Reshaping an antibody Fv against PurS

The starting design is an antibody Fv modelled against PurS, a subunit of phosphoribosylformylglycinamidine synthase from a bacterium of the Terrabacteria group. All structures and binding effects described here are computed, not measured.

Target sequence: MNANVTVYVSLKEGVLDPQGSAVEKSLHQLGYESVADVRVGKTMTLTMSGDSKEAIAKQVEAMCDQLLANPVIEDFTYEIEEVLSV

Starting design: VH: EVKLVESGGGLGQPGGSLRLSCATSGFSLNGTLINWARQPPGKALEWLGFIVTVKDVSTTEYSASVKGRFTISRDNSQGILYLQMNTLRAEDSATYYCARSTRYGMSYWGQGTSVTVSS VL: DVLMTQTPLSLPVSLGDQASISCRFSQSLLDKHGKNYLEWYLQKSGQSPKLLIYKASNRFSGVPDRFSGSGSGTDFTLKISRVEAEDLGVYYCFQNKHLPYTFGGGTKLEIK

Predicted starting complex, target first:
Amino acid sequence: MNANVTVYVSLKEGVLDPQGSAVEKSLHQLGYESVADVRVGKTMTLTMSGDSKEAIAKQVEAMCDQLLANPVIEDFTYEIEEVLSV
Amino acid sequence: EVKLVESGGGLGQPGGSLRLSCATSGFSLNGTLINWARQPPGKALEWLGFIVTVKDVSTTEYSASVKGRFTISRDNSQGILYLQMNTLRAEDSATYYCARSTRYGMSYWGQGTSVTVSS
Amino acid sequence: DVLMTQTPLSLPVSLGDQASISCRFSQSLLDKHGKNYLEWYLQKSGQSPKLLIYKASNRFSGVPDRFSGSGSGTDFTLKISRVEAEDLGVYYCFQNKHLPYTFGGGTKLEIK
Repeated sequence: MNANVTVYVSLKEGVLDPQGSAVEKSLHQLGYESVADVRVGKTMTLTMSGDSKEAIAKQVEAMCDQLLANPVIEDFTYEIEEVLSV
Repeated sequence: EVKLVESGGGLGQPGGSLRLSCATSGFSLNGTLINWARQPPGKALEWLGFIVTVKDVSTTEYSASVKGRFTISRDNSQGILYLQMNTLRAEDSATYYCARSTRYGMSYWGQGTSVTVSS
Repeated sequence: DVLMTQTPLSLPVSLGDQASISCRFSQSLLDKHGKNYLEWYLQKSGQSPKLLIYKASNRFSGVPDRFSGSGSGTDFTLKISRVEAEDLGVYYCFQNKHLPYTFGGGTKLEIK
């Protein structure tokens, strides 16, 4: 099967996010005083093929653990969308 | 070559202070988590805390045994980490280590520095 | 806080014996990706600790295959299939799933 995979990577809870803090300060300066706890992450999109959704998920987990995320300080989630024929 | 070297150990007095250093080389501190641990003579290892820095902003965590007494920090311009030890107790007598966490665990350790708090 | 118990505290063996060390926890070390945040370390006399096993069952680079880690969730085991003289020392499990992180109390592997 063919699939589009979206991977979301962000800093783990409790790790301070300087980019998020800078965005929060800028939003406060623009008058958005109620904004708190801004977090900035990465999104990666992949086109993949594999035997099943489960096989693709296993590969995505391995890629995140080995390369796409830093497992010491980051978390990831992902979504798998099967590519349908027209 | 990844290297960590602890220093600043020695004799302290109860209620006093000491500052330990962990000199690092061969890697970037940005995005790197460094632990402090200790081992009293003849006793088990004890995790004390960590520091991790992202774009010059540091996150620290501490064990209950040292929270409020010890502070982990870094030098902004150098690859040096510090363990500030305040309100020393006899129970703080130990060999102190810094260790770098990688995806494989704490795979790099210093040789340790000895602290003795006289009674 | 996570409660943990490492057993035994002392493990006398003869060279060539199988050795087994256990760690148990009050909370699961398993994350949403199926990874167990449990590591095993060996500390030889006068040396810094050395990483043996990470994520419960993966041998670190250079660790002989006579070392194996197993278990999931709350119960974990380190096995040494044939103890050699270089394996003597104190073994520690370490959990880094729940703050504060904790080492086990240690197991001294020593000759009978």

Numbering is sequential along each chain, not by an antibody scheme. Binder residues are labelled VH or VL, and unlabelled residues are the target's.

In CDR-H2, VH Val54, VH Val57 and VH Thr59 cover a nonpolar patch formed by Leu11, Val15, Leu16 and Pro18. CDR-H1 meets a neighbouring loop, with VH Gly31 at Asn70 and VH Leu33 on Val72. From CDR-H3, VH Arg103 reaches the helix carrying Asp65 and Gln66. VL His33 lies against Glu61 and Phe76, and VL Lys55 forms a salt bridge with Asp65.

Variant 1. VH Lys55Arg, VH Arg103Lys and VL His33Asp come together. The original lysine grazes Pro18 and Gln19, the arginine hydrogen-bonds to the backbone of Asp65 and Gln66, and the histidine bonds to Glu61 and Phe76. What they produce is much weaker predicted binding, with no reliable pose. Aspartate beside Glu61 could be repelled, though no substitution is isolated.

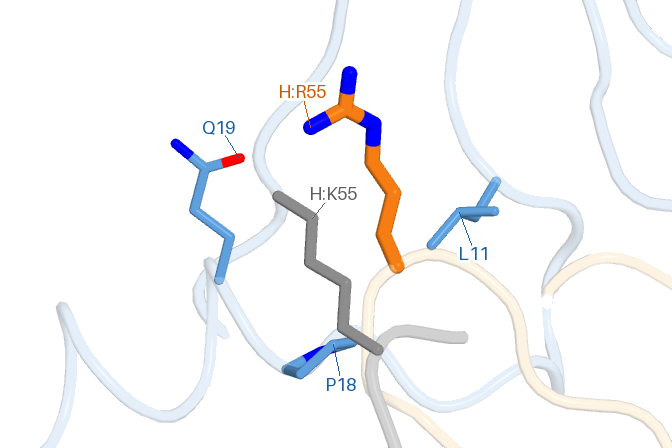
VH Lys55Arg, overlaid on the earlier pose near Leu11, Pro18 and Gln19, with the old side chain gray, the new one orange and target residues blue. Throughout, dashed lines are the polar contacts of just the one model drawn; only those that persist from model to model count as bonds in the text.

Variant 2. VH Arg103Ser shortens the side chain that bonds to the helix backbone and rests on Gln66 and Pro71. The modelled interface is plausibly far less stable, and its arrangement becomes uncertain. Serine probably lacks the reach to replace arginine's hydrogen bonds and packing.

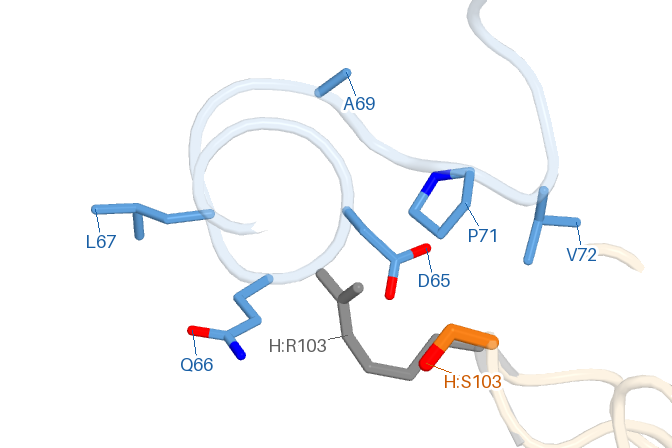
VH Arg103Ser, overlaid on the earlier pose near Asp65, Gln66 and Pro71.

Variant 3. VH Val52Gly removes a side chain that brushes Val15 and Ile73, while VH Ser101Phe enlarges one at the edge of Val72. The pair strongly disfavors predicted binding, leaving no convincing placement. Glycine may open a cavity, or the rigid ring may crowd the target's loop.

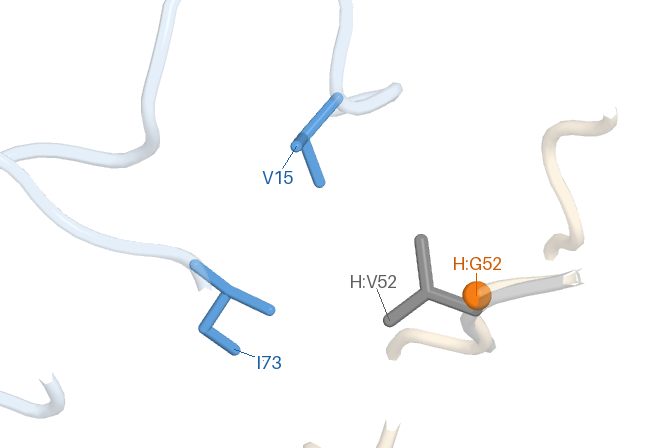
VH Val52Gly, overlaid on the earlier pose beside Val15 and Ile73.

Variant 4. VH Thr102Ala trims a CDR-H3 residue that only skims Val72. Once it is introduced, the computed interaction weakens sharply and no dependable pose remains. So faint a contact does not explain the loss. Threonine may help shape the loop that presents VH Arg103.

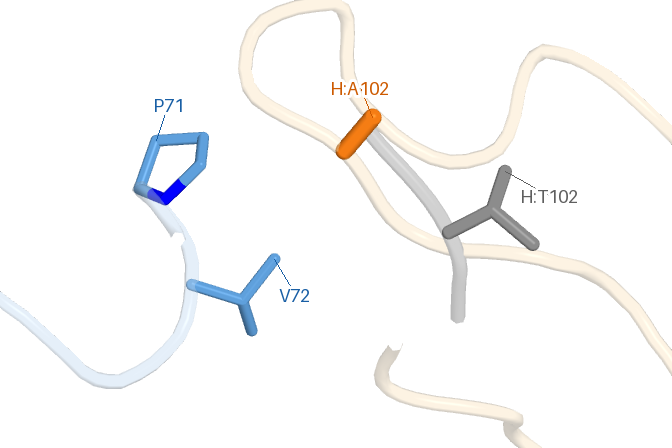
VH Thr102Ala with the target's Pro71 and Val72.

Variant 5. VH Leu33Pro, VH Ser58Asn and VH Thr59Ser arrive together. The leucine sits on Val72, the serine grazes Leu16, and the threonine touches Val15 while bonding to the Leu16 backbone. The set is likely a major setback, with no settled complex predicted. Proline could distort CDR-H1, and serine lacks threonine's packing methyl, but their effects cannot be separated.

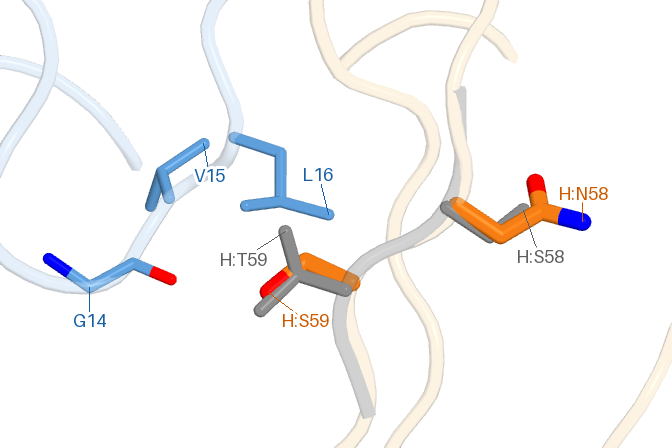
VH Thr59Ser and VH Ser58Asn, overlaid on the earlier pose beside Gly14, Val15 and Leu16.

Variant 6. VH Leu33Arg alone replaces the leucine resting on Val72. The model suggests that it leaves affinity higher than before, and this becomes the working design. Arginine keeps the Val72 packing and adds a hydrogen bond to that residue's backbone, while VH Val52 settles onto Val15 and Ile73. A long nonpolar stem with a polar tip seems to suit a loop offering both a greasy side chain and accessible backbone.

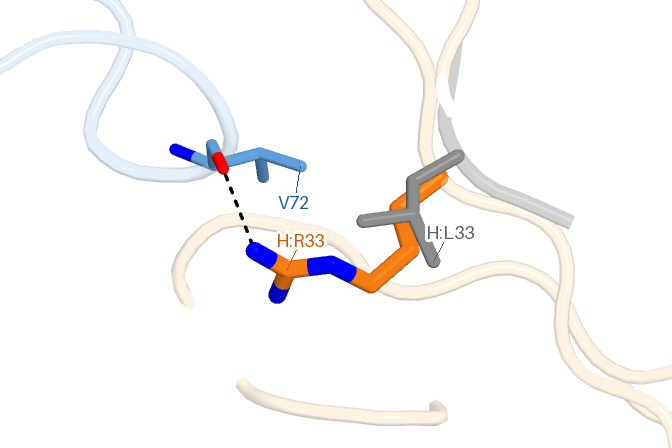
VH Leu33Arg beside the target's Val72.

Variant 7. VH Thr102Tyr, VH Arg103Val and VL His33Asn alter the light touch on Val72, the bond to the Asp65 backbone and the contacts with Glu61 and Phe76, respectively. The predicted result is far weaker binding, without a trustworthy pose. Losing the arginine could be enough, given variant 2, though the other changes may contribute.

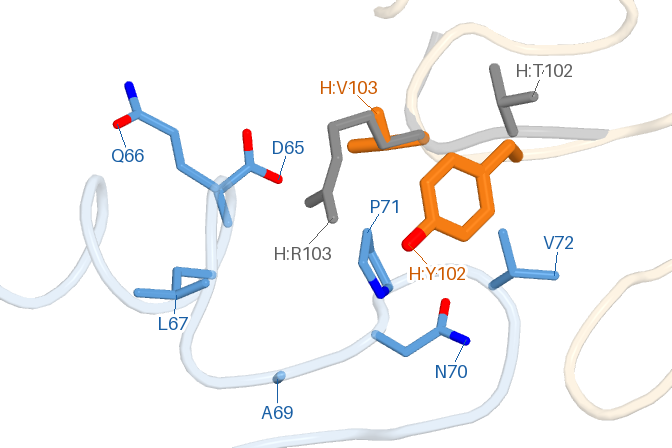
VH Arg103Val and VH Thr102Tyr, overlaid on the earlier pose near Asp65, Gln66, Pro71 and Val72.

Variant 8. VH Val54Trp replaces a valine lying on Pro18, and VH Ser58Ile a serine just within reach of Leu16. The computed interface is plausibly much less stable, with no clear docking position. Both additions are hydrophobic, like the patch they face, but CDR-H2 may have no room for the bulk.

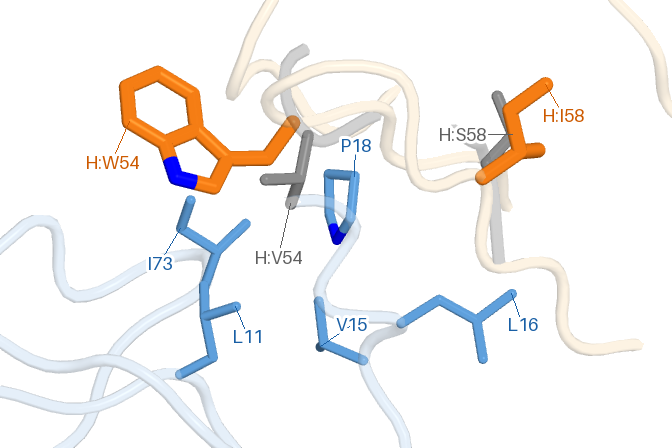
VH Val54Trp and VH Ser58Ile, overlaid on the earlier pose near Leu11, Leu16 and Pro18.

Variant 9. VH Ser58Thr adds a methyl near Leu16, and VL His33Tyr replaces the histidine that packs against and bonds to both Glu61 and Phe76. Together they heavily disfavor binding in the model, which finds no firm pose. Tyrosine's hydroxyl sits farther out than histidine's nitrogens and may miss those partners, although the threonine could also be responsible.

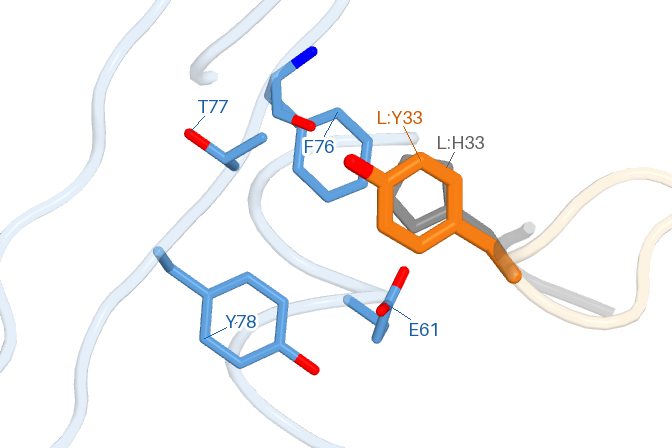
VL His33Tyr, overlaid on the earlier pose near Glu61, Phe76, Thr77 and Tyr78.

Variant 10. VH Val52Tyr changes the valine now nestled against Val15 and Ile73. With it in place, the predicted interaction weakens greatly and the pose becomes unreliable. The space probably fits a compact side chain, so a phenol ring would push the partners apart.

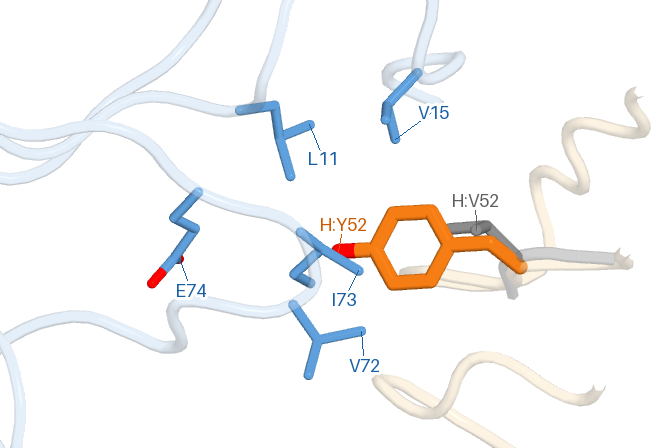
VH Val52Tyr, overlaid on the earlier pose near Leu11, Val15 and Ile73.

Variant 11. VH Thr102Leu puts a larger, nonpolar residue where threonine skims Val72. It is likely a setback for computed binding. Leucine makes no lasting target contact, and VH Val52 loses Val15, although VH Arg103 gains a bond to the Ala69 backbone and VL Lys55 regains its starting salt bridge with Asp65. Since alanine also fares poorly, threonine's hydroxyl or branching may support the loop's shape.

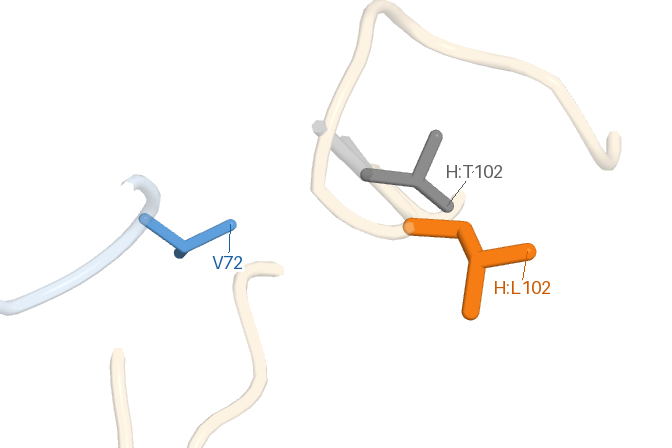
VH Thr102Leu near the target's Val72.

Variant 12. VH Arg103Ile replaces the arginine that bonds to the Asp65 backbone and lies on Gln66 and Pro71. The model suggests affinity far lower than before and cannot place the binder with confidence. Like serine, isoleucine is shorter and uncharged, so the site probably needs a long hydrogen-bond donor as well as packing.

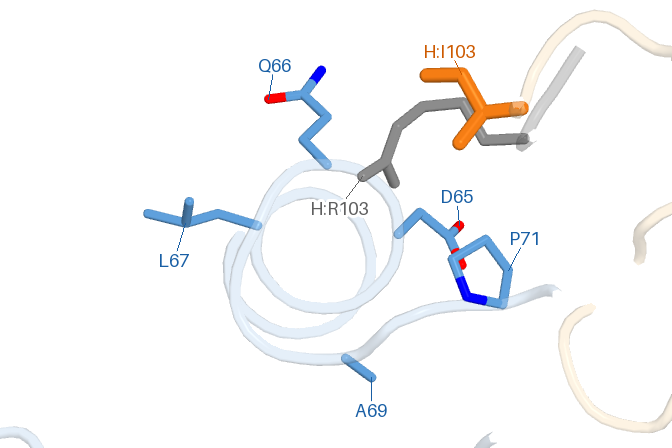
VH Arg103Ile, overlaid on the earlier pose or shown in its own, near Asp65, Gln66 and Pro71.

Variant 13. VH Gly31Asp, VH Val54Gly and VH Ser58Arg change the glycine whose backbone bonds to Asn70, the valine on Pro18 and the serine bordering Leu16. What they produce is much weaker modelled binding, with no credible pose. Stripping the valine plausibly uncovers Pro18, and either new charge may fit badly, but the cause is unresolved.

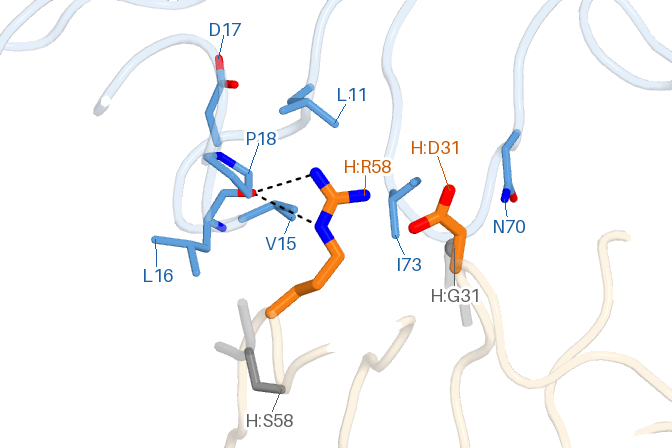
VH Ser58Arg and VH Gly31Asp with the target's Val15, Leu16, Pro18 and Asn70.

Variant 14. VH Gly31Asp returns, alongside VH Arg33Leu and VL His33Gly. The outgoing residues bond to Asn70, to Val72, and to Glu61 and Phe76, respectively. The predicted interface is plausibly far less stable and has no well-defined geometry. The reversion presumably gives up the gain of variant 6, but the starting design docks with that leucine, so the other substitutions probably contribute.

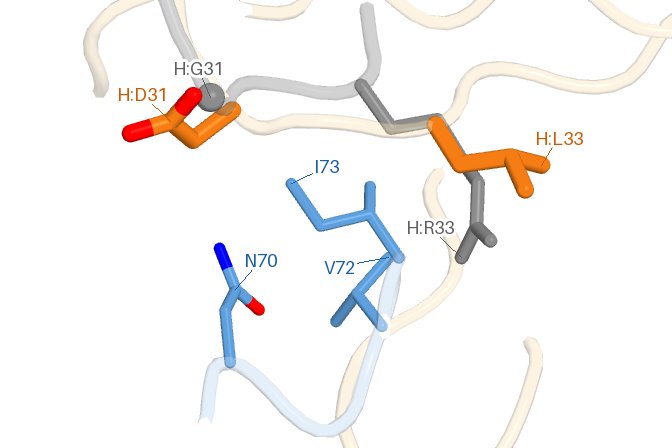
VH Gly31Asp and VH Arg33Leu near Asn70, Val72 and Ile73.

Variant 15. VH Ser101Glu introduces a charge where serine lightly touches Val72. This strongly disfavors predicted binding, and no reliable pose emerges. A carboxylate beside a valine would likely shed water without finding a compensating partner.

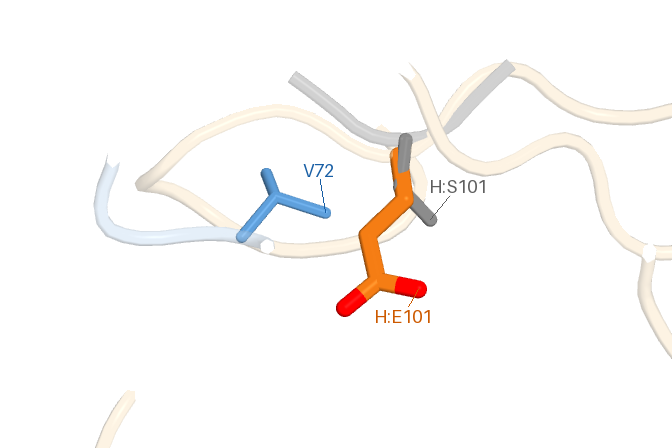
VH Ser101Glu near the target's Val72.

Variant 16. VL His33Arg replaces the CDR-L1 histidine that spans Glu61 and Phe76. Once it is introduced, the modelled interaction weakens. Arginine forms salt bridges with Glu61 and Asp65 and still touches Phe76, but the hydrogen bond to the Phe76 backbone disappears. Histidine's compact fit appears to be worth more than the added charge pairing.

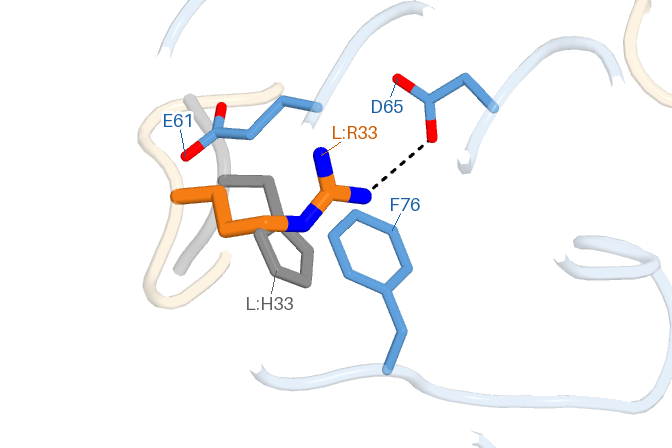
VL His33Arg with the target's Glu61, Asp65 and Phe76.

Variant 17. VH Arg33Lys changes the residue that packs on Val72 and bonds to its backbone, while VH Ser101Met lengthens the serine at its edge. The pair is likely an improvement in predicted binding, and both enter the working design. Lysine gives up the hydrogen bond, but both new side chains press against Val72. Fuller nonpolar coverage may explain the gain, although neither substitution is tested alone.

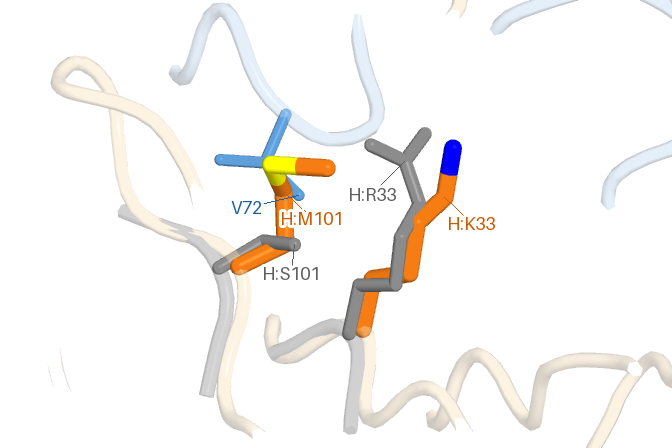
VH Arg33Lys and VH Ser101Met around the target's Val72.

Variant 18. VH Lys55Glu alters a residue now resting on Pro18. With it come VH Ser107Thr and VL Lys55Arg, at positions that currently make no consistent target contact. The model suggests that they leave affinity higher than before, and all are kept. The glutamate still lies on Pro18, the threonine has no lasting contact, and the VL arginine forms a salt bridge with Asp65. That bridge is a plausible source of the gain, but the credit cannot be assigned.

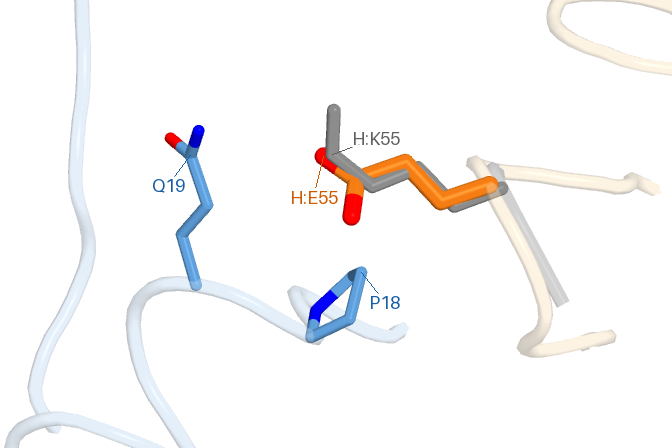
VH Lys55Glu beside the target's Pro18 and Gln19.

Variant 18 is the best design overall. Relative to the start it carries VH Leu33Lys, VH Lys55Glu, VH Ser101Met, VH Ser107Thr and VL Lys55Arg. Its predicted binding is far better, though confidence in the modelled interface is only moderate.

Final design: VH: EVKLVESGGGLGQPGGSLRLSCATSGFSLNGTKINWARQPPGKALEWLGFIVTVEDVSTTEYSASVKGRFTISRDNSQGILYLQMNTLRAEDSATYYCARMTRYGMTYWGQGTSVTVSS VL: DVLMTQTPLSLPVSLGDQASISCRFSQSLLDKHGKNYLEWYLQKSGQSPKLLIYRASNRFSGVPDRFSGSGSGTDFTLKISRVEAEDLGVYYCFQNKHLPYTFGGGTKLEIK

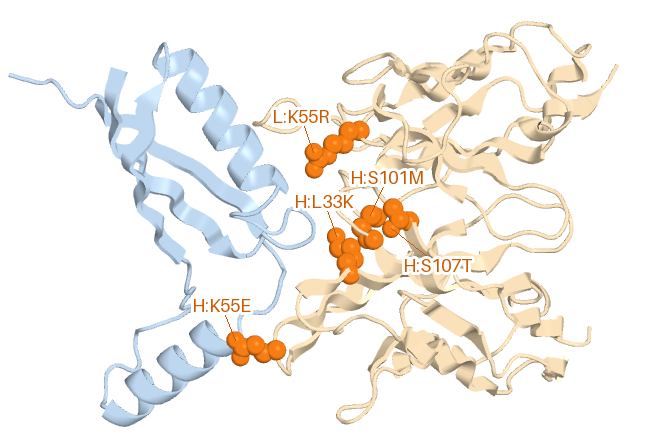
The whole final complex, with the target pale blue, the binder pale orange and the side chains that differ from the start as orange spheres.

For the patch of Leu11, Val15, Leu16, Pro18 and Ile73, the predictions favor compact side chains: valines at VH 52, 54 and 57, with VH Thr59 bonding to the Leu16 backbone. Around Val72 they favor long, flexible side chains with nonpolar stems, as in the pairing of VH Lys33 and VH Met101. Nearby, VH Gly31 retains its backbone bond to Asn70, and VH Thr102 is preferred despite its faint contact.

On the acidic helix, the predictions favor arginine at VH 103, which in the final design bonds to the Asp65 backbone and forms a salt bridge with its side chain, joined by VL Arg55. Between Glu61 and Phe76 they favor histidine at VL 33, even over a residue that adds salt bridges.

They argue against shortening VH Arg103, replacing VH Thr102, placing an acid at VH 101 or putting a large ring at VH 52. Glycine at VH 52 or 54 and changes at VH 31 or 58 also warrant caution, though these appear only in combination with other substitutions.